# Shaping a helical minibinder against an MTTase N-terminal domain

This site posed a problem of mixed chemistry. Its helices and loops placed leucine, valine, proline and methionine beside charged and polar side chains. Nonpolar groups generally benefit from burial, whereas charges pay a price for leaving water, and a binder had to negotiate both on one surface.

The target was the MTTase N-terminal domain of tRNA-2-methylthio-N(6)-dimethylallyladenosine synthase from Chloroflexus aurantiacus.

Target sequence: RRYYVWTVGCQMNISDSERLEAALQGVGYSPATRPEDASFIVLNSCSVRASAEERILGKLGELVRVKRQHPDTRIVLWGCMVGPNNRSIFADQLPMVDHFVSPSAVDEVVALAPNPIY

Starting minibinder, 73 residues long: SKEEKLLRKKVEEAIEAIRNGTFDEKKFSKYSIKFLTRMTRNLMQIAIENEELGEAAFKAGLAVRRIVRKKQQ

All structures and effects on binding described here were computed, not measured.

The binder initially engaged through its third and fourth helices. On helix 3, Met44 and Ile48 covered target Pro95 and Met96. On helix 4, Phe58 and Leu62 met nonpolar helical surface, while Arg65 and Arg69 formed salt bridges with target Glu53. Each step introduced mutations into the best design so far, called the reference, and was judged against it.

## Step 1: Phe58 to Val

Changing Phe58 to Val in binder helix 4 was predicted to be harmful. The ring had spanned target Leu60, Gly61, Val64 and Met96, whereas valine reached only Gly61. New contacts elsewhere, including binder Ile48 with target Val64, did not compensate. Valine was probably too short to cover this patch, and the reference stayed.

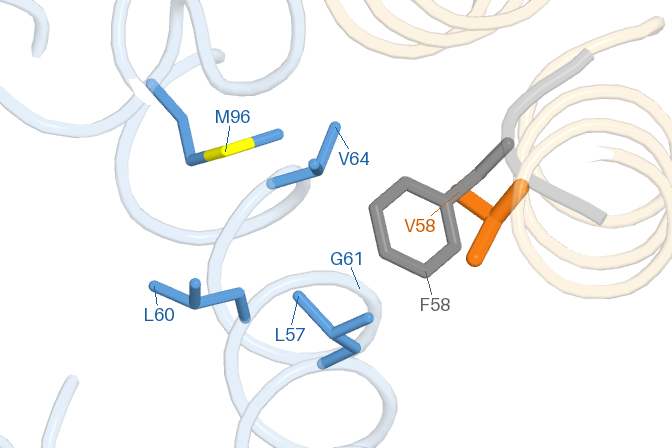
Binder Phe58 to Val, with the old side chain gray, the new one orange, and target Leu57, Leu60, Gly61, Val64 and Met96 blue. Only one of the repeated predictions is pictured each time, with dashes for its possible hydrogen bonds; the text goes by what most predictions agree on, which may be fewer bonds.

## Step 2: Glu51 to Leu, Glu55 to Phe, Arg66 to Lys

With Glu51 to Leu, Glu55 to Phe and Arg66 to Lys in binder helix 4, the modelled interface deteriorated. Leu51 rested against target Arg68, which glutamate had only grazed. Position 55 remained without a steady partner, and Lys66 lost arginine's faint contact with target Glu54. Removing acids near a target arginine may have been costly, but no mutation was isolated, and none was kept.

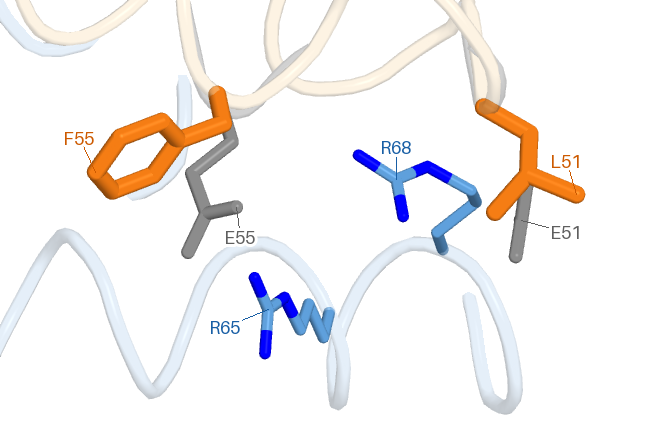
Binder Glu51 to Leu and Glu55 to Phe, with target Arg65 and Arg68.

## Step 3: Phe58 to Arg

Replacing binder Phe58 with Arg was predicted to be severely damaging. No reliable arrangement of the complex emerged, so new contacts could not be assigned. The patch around target Leu60, Val64 and Met96 presumably offered a buried charge nothing in exchange for its lost water. Phenylalanine was retained.

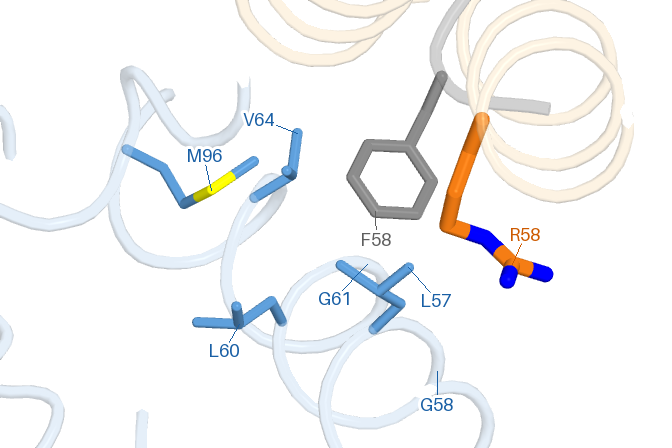
Binder Phe58 to Arg, with target Leu57, Gly58, Leu60, Gly61, Val64 and Met96.

## Step 4: Thr37 to Ser

Thr37 to Ser, in binder helix 3, was predicted to be harmless but brought no gain. Threonine had only brushed target Gln93, and serine made no lasting contact. The missing methyl group apparently contributed little, and the reference was unchanged.

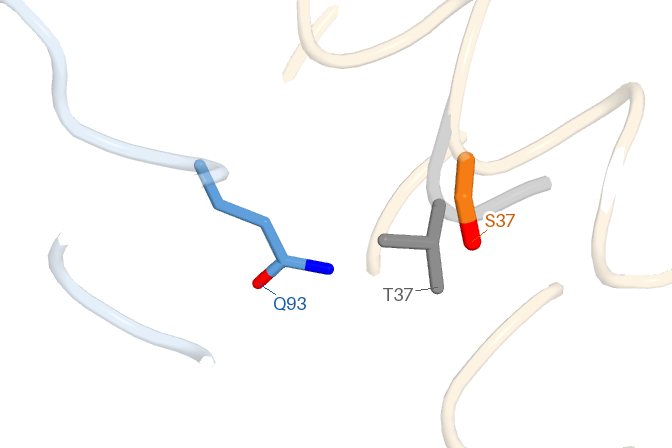
Binder Thr37 to Ser, with target Gln93.

## Step 5: Thr37 to Tyr, Glu51 to Asp, Glu55 to Trp

Together, the binder mutations Thr37 to Tyr, Glu51 to Asp and Glu55 to Trp were predicted to be damaging. Tyr37 leaned on target Gln93 and Asp51 formed a salt bridge with target Arg68, both replacing marginal contacts, while Trp55 found no steady partner. Binder Ile48 gained target Val64, but binder Arg65 lost its packing against Gln93. The new contacts may have come at the expense of an existing one, and the set was discarded.

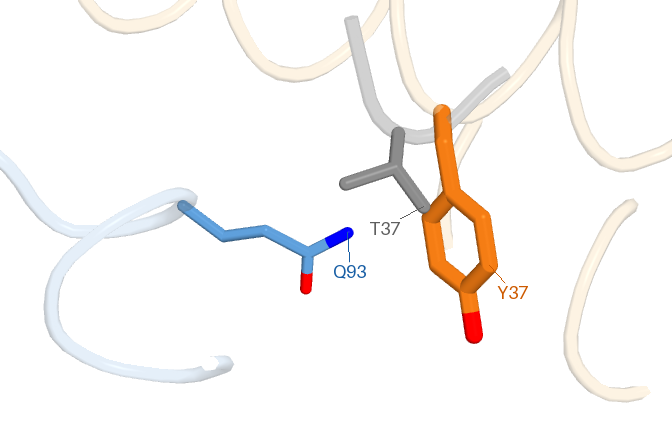
Binder Thr37 to Tyr, with target Gln93.

## Step 6: Asn50 to His

Mutating Asn50 to His, in the loop between binder helices 3 and 4, left the modelled interface about the same. Both side chains merely skimmed target Arg68, so exchanging an amide for an imidazole probably altered little that the target encountered. Asn50 stayed.

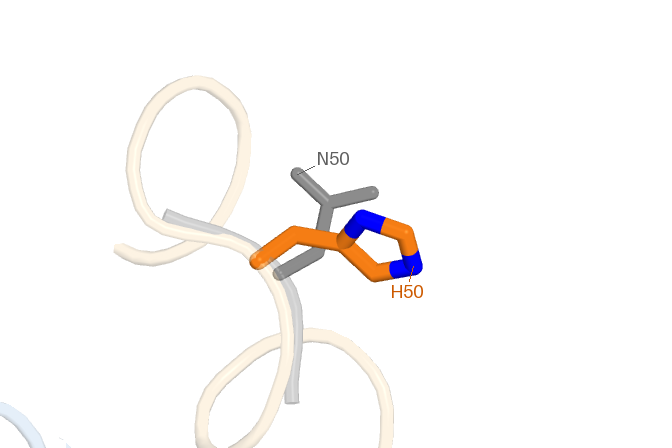
Binder Asn50 to His, with no target residue near enough to be drawn.

## Step 7: Gly54 to Glu

When Gly54 in binder helix 4 became Glu, the modelled interface improved. Glycine had scarcely reached target Arg68. Glutamate formed a salt bridge with it and also lay against target Val64. Elsewhere, binder Thr37, Arg41 and Glu51 gained contacts with target Asp92, Pro95 and Arg68, respectively.

Glutamate plausibly suited this boundary because its methylene groups could cover nonpolar surface while its carboxylate met a positive charge. It also favors a helix more than glycine does. This variant became the reference.

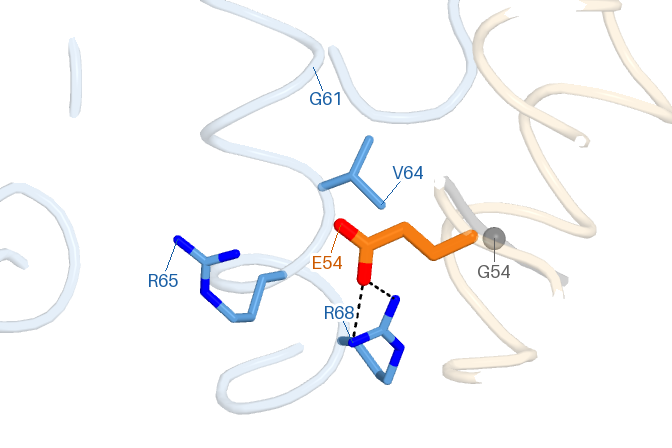
Binder Gly54 to Glu, with target Gly61, Val64, Arg65 and Arg68.

## Step 8: Thr37 to Ser

On the new reference, binder Thr37 to Ser was predicted to be tolerated, with essentially no change. Threonine's packing against target Asp92 gave way to a hydrogen bond from serine to target Gln93. One modest interaction seemed to substitute for another, and threonine was kept.

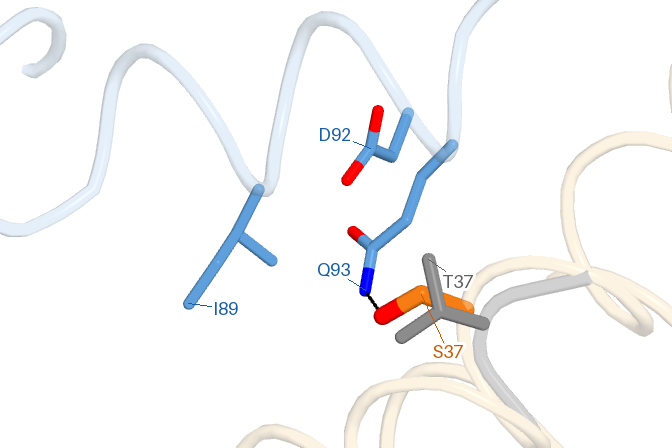
Binder Thr37 to Ser, with target Ile89, Asp92 and Gln93.

## Step 9: Phe35 to Met

After Phe35 to Met in binder helix 3, the modelled interface held steady. Neither residue made persistent contact with the target, which probably explained the indifference to this exchange of nonpolar side chains. It was not carried forward.

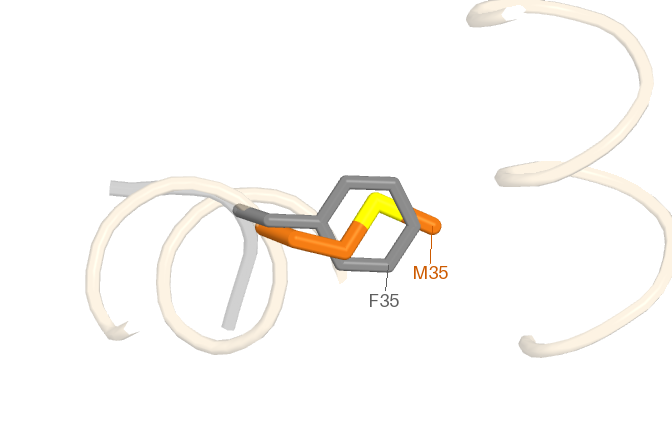
Binder Phe35 to Met, with no target residue close enough to appear.

## Step 10: Met44 to Trp, Gln45 to Leu, Asn50 to Asp

Combining Met44 to Trp and Gln45 to Leu in binder helix 3 with Asn50 to Asp in the following loop was predicted to be very harmful. Trp44 kept methionine's contacts with target Pro95 and Met96 and added Leu57, Gln93 and Leu94. Leu45 settled against target Pro95, while position 50 remained peripheral.

These mostly expanded contacts did not explain the result. Binder Arg65 did lose touch with target Leu57, so the bulky indole may have crowded its neighbors, but tryptophan was not tested alone. The reference stood.

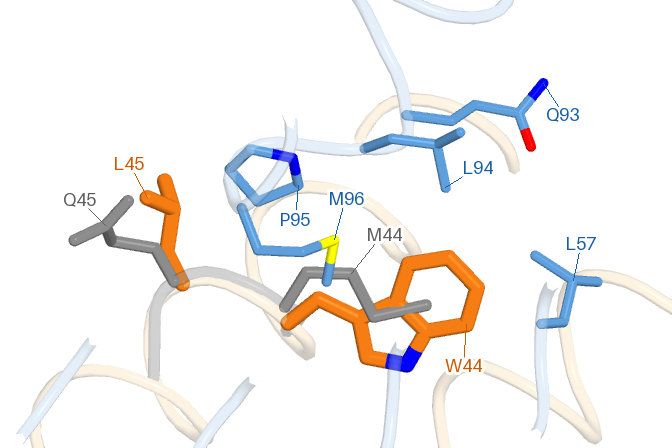
Binder Met44 to Trp and Gln45 to Leu, with target Leu57, Gln93, Leu94, Pro95 and Met96.

## Step 11: Gln45 to Met, Arg65 to Phe, Gln72 to Leu

Gln45 to Met in binder helix 3, joined by Arg65 to Phe and Gln72 to Leu in helix 4, was predicted to be advantageous. Binder Arg65 had formed a salt bridge with target Glu53 and a hydrogen bond with Gln93. Phenylalanine surrendered those bonds, stayed against target Leu57 and Gln93, and added Phe90 and Leu94. Met45 and Leu72 engaged target Pro95 and Ile89, respectively, which the glutamines had hardly reached.

Binder Thr40 also gained a hydrogen bond to target Gln93, and binder Arg41 one to the backbone of target Asp92. Broader nonpolar burial probably outweighed the lost polar bonds, although the credit belonged to the set as a whole. All three mutations entered the reference.

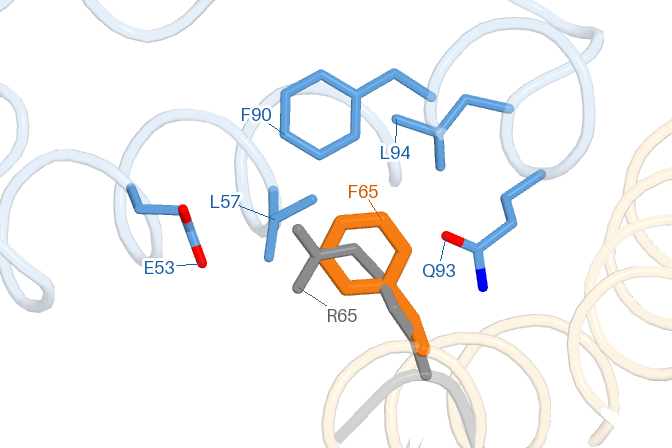
Binder Arg65 to Phe, with target Glu53, Leu57, Phe90, Gln93 and Leu94.

## Step 12: Thr37 to Asn, Ile48 to Asp, Phe58 to Tyr

With binder Thr37 changed to Asn, Ile48 to Asp and Phe58 to Tyr, the modelled interface deteriorated sharply. The binder could no longer be placed with confidence. Ile48 had covered target Val64, Pro95 and Met96, and Phe58 had covered target Leu60, Gly61 and Val64. Bringing a carboxylate and a hydroxyl into this nonpolar region was a likely cause, though a contribution from Asn37 could not be excluded. Nothing was kept.

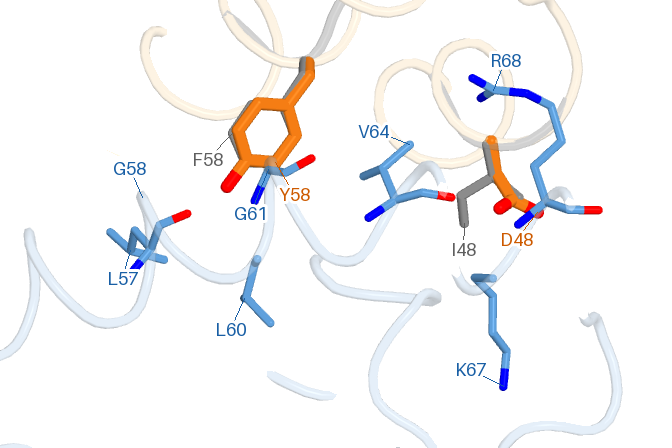
Binder Ile48 to Asp and Phe58 to Tyr, laid onto the earlier design's pose, with target residues including Leu60, Gly61, Val64, Lys67 and Arg68.

## Step 13: Ala47 to Val

Ala47 to Val, in binder helix 3, was predicted to be highly damaging. The backbone hydrogen bond to target Arg68 survived, and valine added a contact with target Val64. However, binder Phe58 lost both target Leu60 and Val64. The branched side chain may have acted as a wedge, lifting the ring from its patch. Alanine remained.

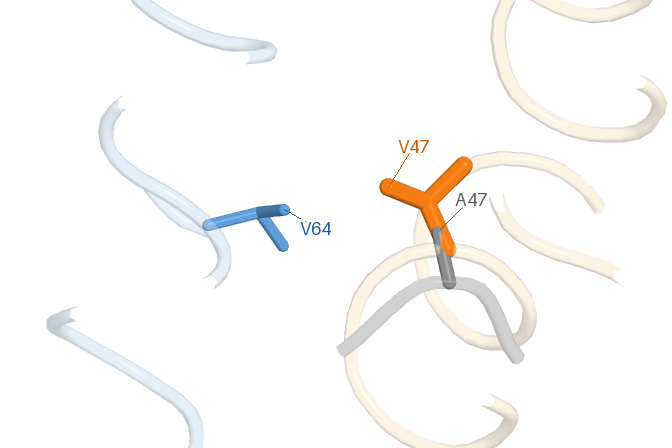
Binder Ala47 to Val, with target Val64.

## Step 14: Lys2 to Ser, Arg8 to Lys, Val68 to Ile

Lys2 to Ser and Arg8 to Lys in binder helix 1, together with Val68 to Ile in helix 4, made the modelled interface deteriorate. The helix 1 positions had no stable target contact before or after. Val68 had rested on target Gln93, which isoleucine only grazed. Binder Arg41 also lost its hydrogen bond to the target Asp92 backbone, and binder Arg69 lost target Phe90. The larger residue at 68 possibly disturbed the local fit, but it was not isolated. The set was dropped.

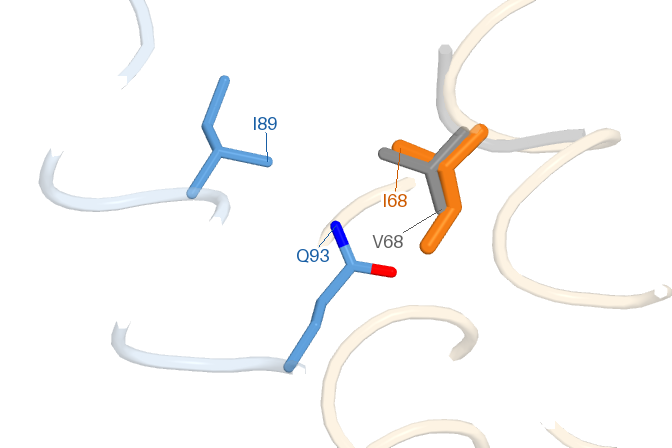
Binder Val68 to Ile, with target Ile89 and Gln93.

## Step 15: Ile48 to Glu

Exchanging Ile48 for Glu in binder helix 3 was predicted to be harmful. The backbone still bonded to target Arg68, but the side chain left target Val64, Pro95 and Met96 to lie against Lys67. Binder Glu54 lost its contact with Val64 too. Unlike position 54, this position appeared to need nonpolar coverage more than an acid, and isoleucine stayed.

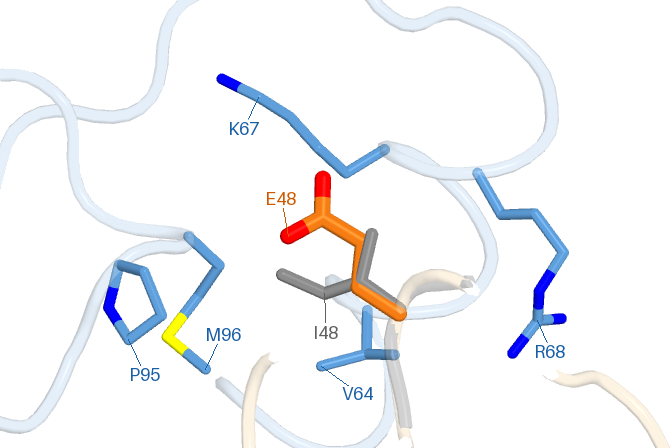
Binder Ile48 to Glu, with target Val64, Lys67, Arg68, Pro95 and Met96.

## Step 16: Thr40 to Leu, Ile48 to Trp, Leu72 to Tyr

The binder mutations Thr40 to Leu, Ile48 to Trp and Leu72 to Tyr were predicted to be strongly damaging, and no trustworthy complex resulted. Leucine lacked the hydroxyl with which threonine could bond to target Gln93. Tryptophan may have been too large for the space beside target Val64, Pro95 and Met96, and tyrosine added bulk where leucine had met target Ile89. These possible causes could not be separated, and the reference was retained.

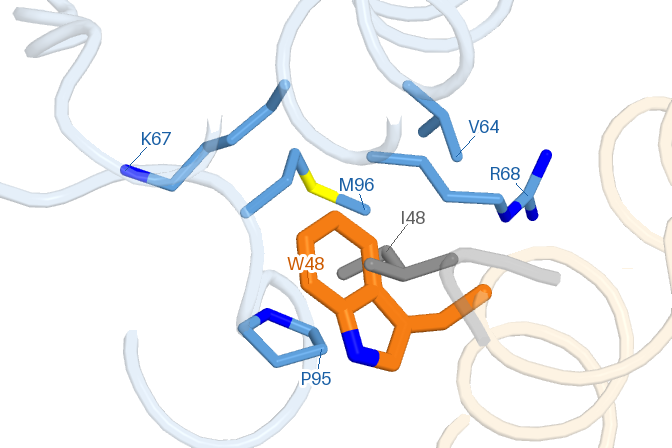
Binder Ile48 to Trp, with target Val64, Lys67, Arg68, Pro95 and Met96.

## Step 17: Thr37 to Ser, Met44 to Phe, Leu62 to Arg

Taken together, binder Thr37 to Ser, Met44 to Phe and Leu62 to Arg were predicted to be tolerated, without net benefit. Ser37 kept target Gln93 but lost Asp92, and Phe44 added target Leu94 to Pro95 and Met96. Arg62 preserved leucine's contact with target Leu57 while bonding to both the carboxylate and the backbone of target Glu54.

Against these gains, binder Arg41 lost its hydrogen bond to target Asp92, and binder Ile48 lost target Pro95. The changes apparently balanced, and none was adopted.

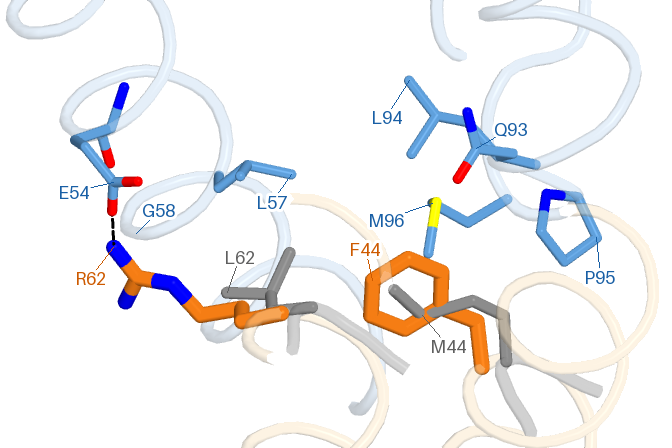
Binder Met44 to Phe and Leu62 to Arg, with target residues including Glu54, Leu57, Leu94, Pro95 and Met96.

## The final design: Gln45 to Met, Gly54 to Glu, Arg65 to Phe, Gln72 to Leu

The best design was the reference established in step 11, which also carried the glutamate from step 7. Its modelled interface improved greatly on the starting one and was predicted with confidence.

Final sequence: SKEEKLLRKKVEEAIEAIRNGTFDEKKFSKYSIKFLTRMTRNLMMIAIENEELEEAAFKAGLAVFRIVRKKLQ

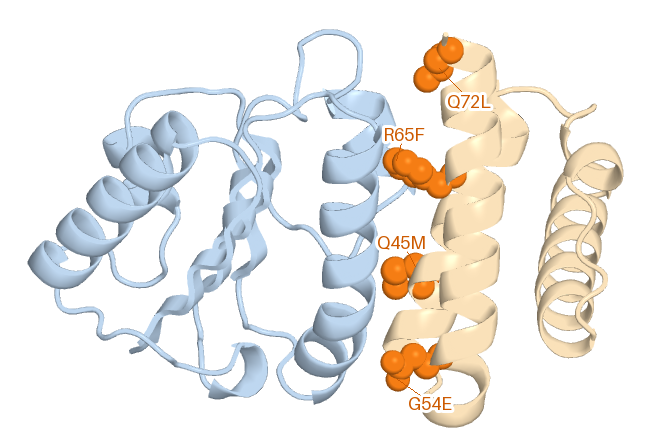
The whole final complex, with the target pale blue, the binder pale orange, and side chains that differ from the start as orange spheres.

## What this target wants from a binder

The predictions favored a closely fitted nonpolar face on binder helices 3 and 4. Single mutations supported an aromatic Phe58 over target Leu60, Gly61 and Val64, an aliphatic Ile48 against target Val64, Pro95 and Met96, and a small Ala47. Binder Met44 and Leu62 filled out this face, with Phe and Arg, respectively, tolerated there in combination. As a group, binder Met45, Phe65 and Leu72 extended coverage over target Pro95, Leu94, Phe90 and Ile89.

At the rim, the predictions favored complementary polar groups, most clearly binder Glu54, which paired with target Arg65 and Arg68 in the final model. Binder Arg66 and Arg69 met target Glu54 and Glu53, while binder Thr40 and Arg41 supplied hydrogen bonds around target Asp92 and Gln93. Binder positions 35, 37 and 50 accepted modest substitutions.

The predictions argued against charge at binder positions 48 and 58, a short side chain at 58, and branching at 47. Tryptophan at 44 or 48 was also suspect, although it appeared only alongside other mutations. Added contacts alone were a poor guide, because what a mutation displaced seemed to matter as much as what it reached.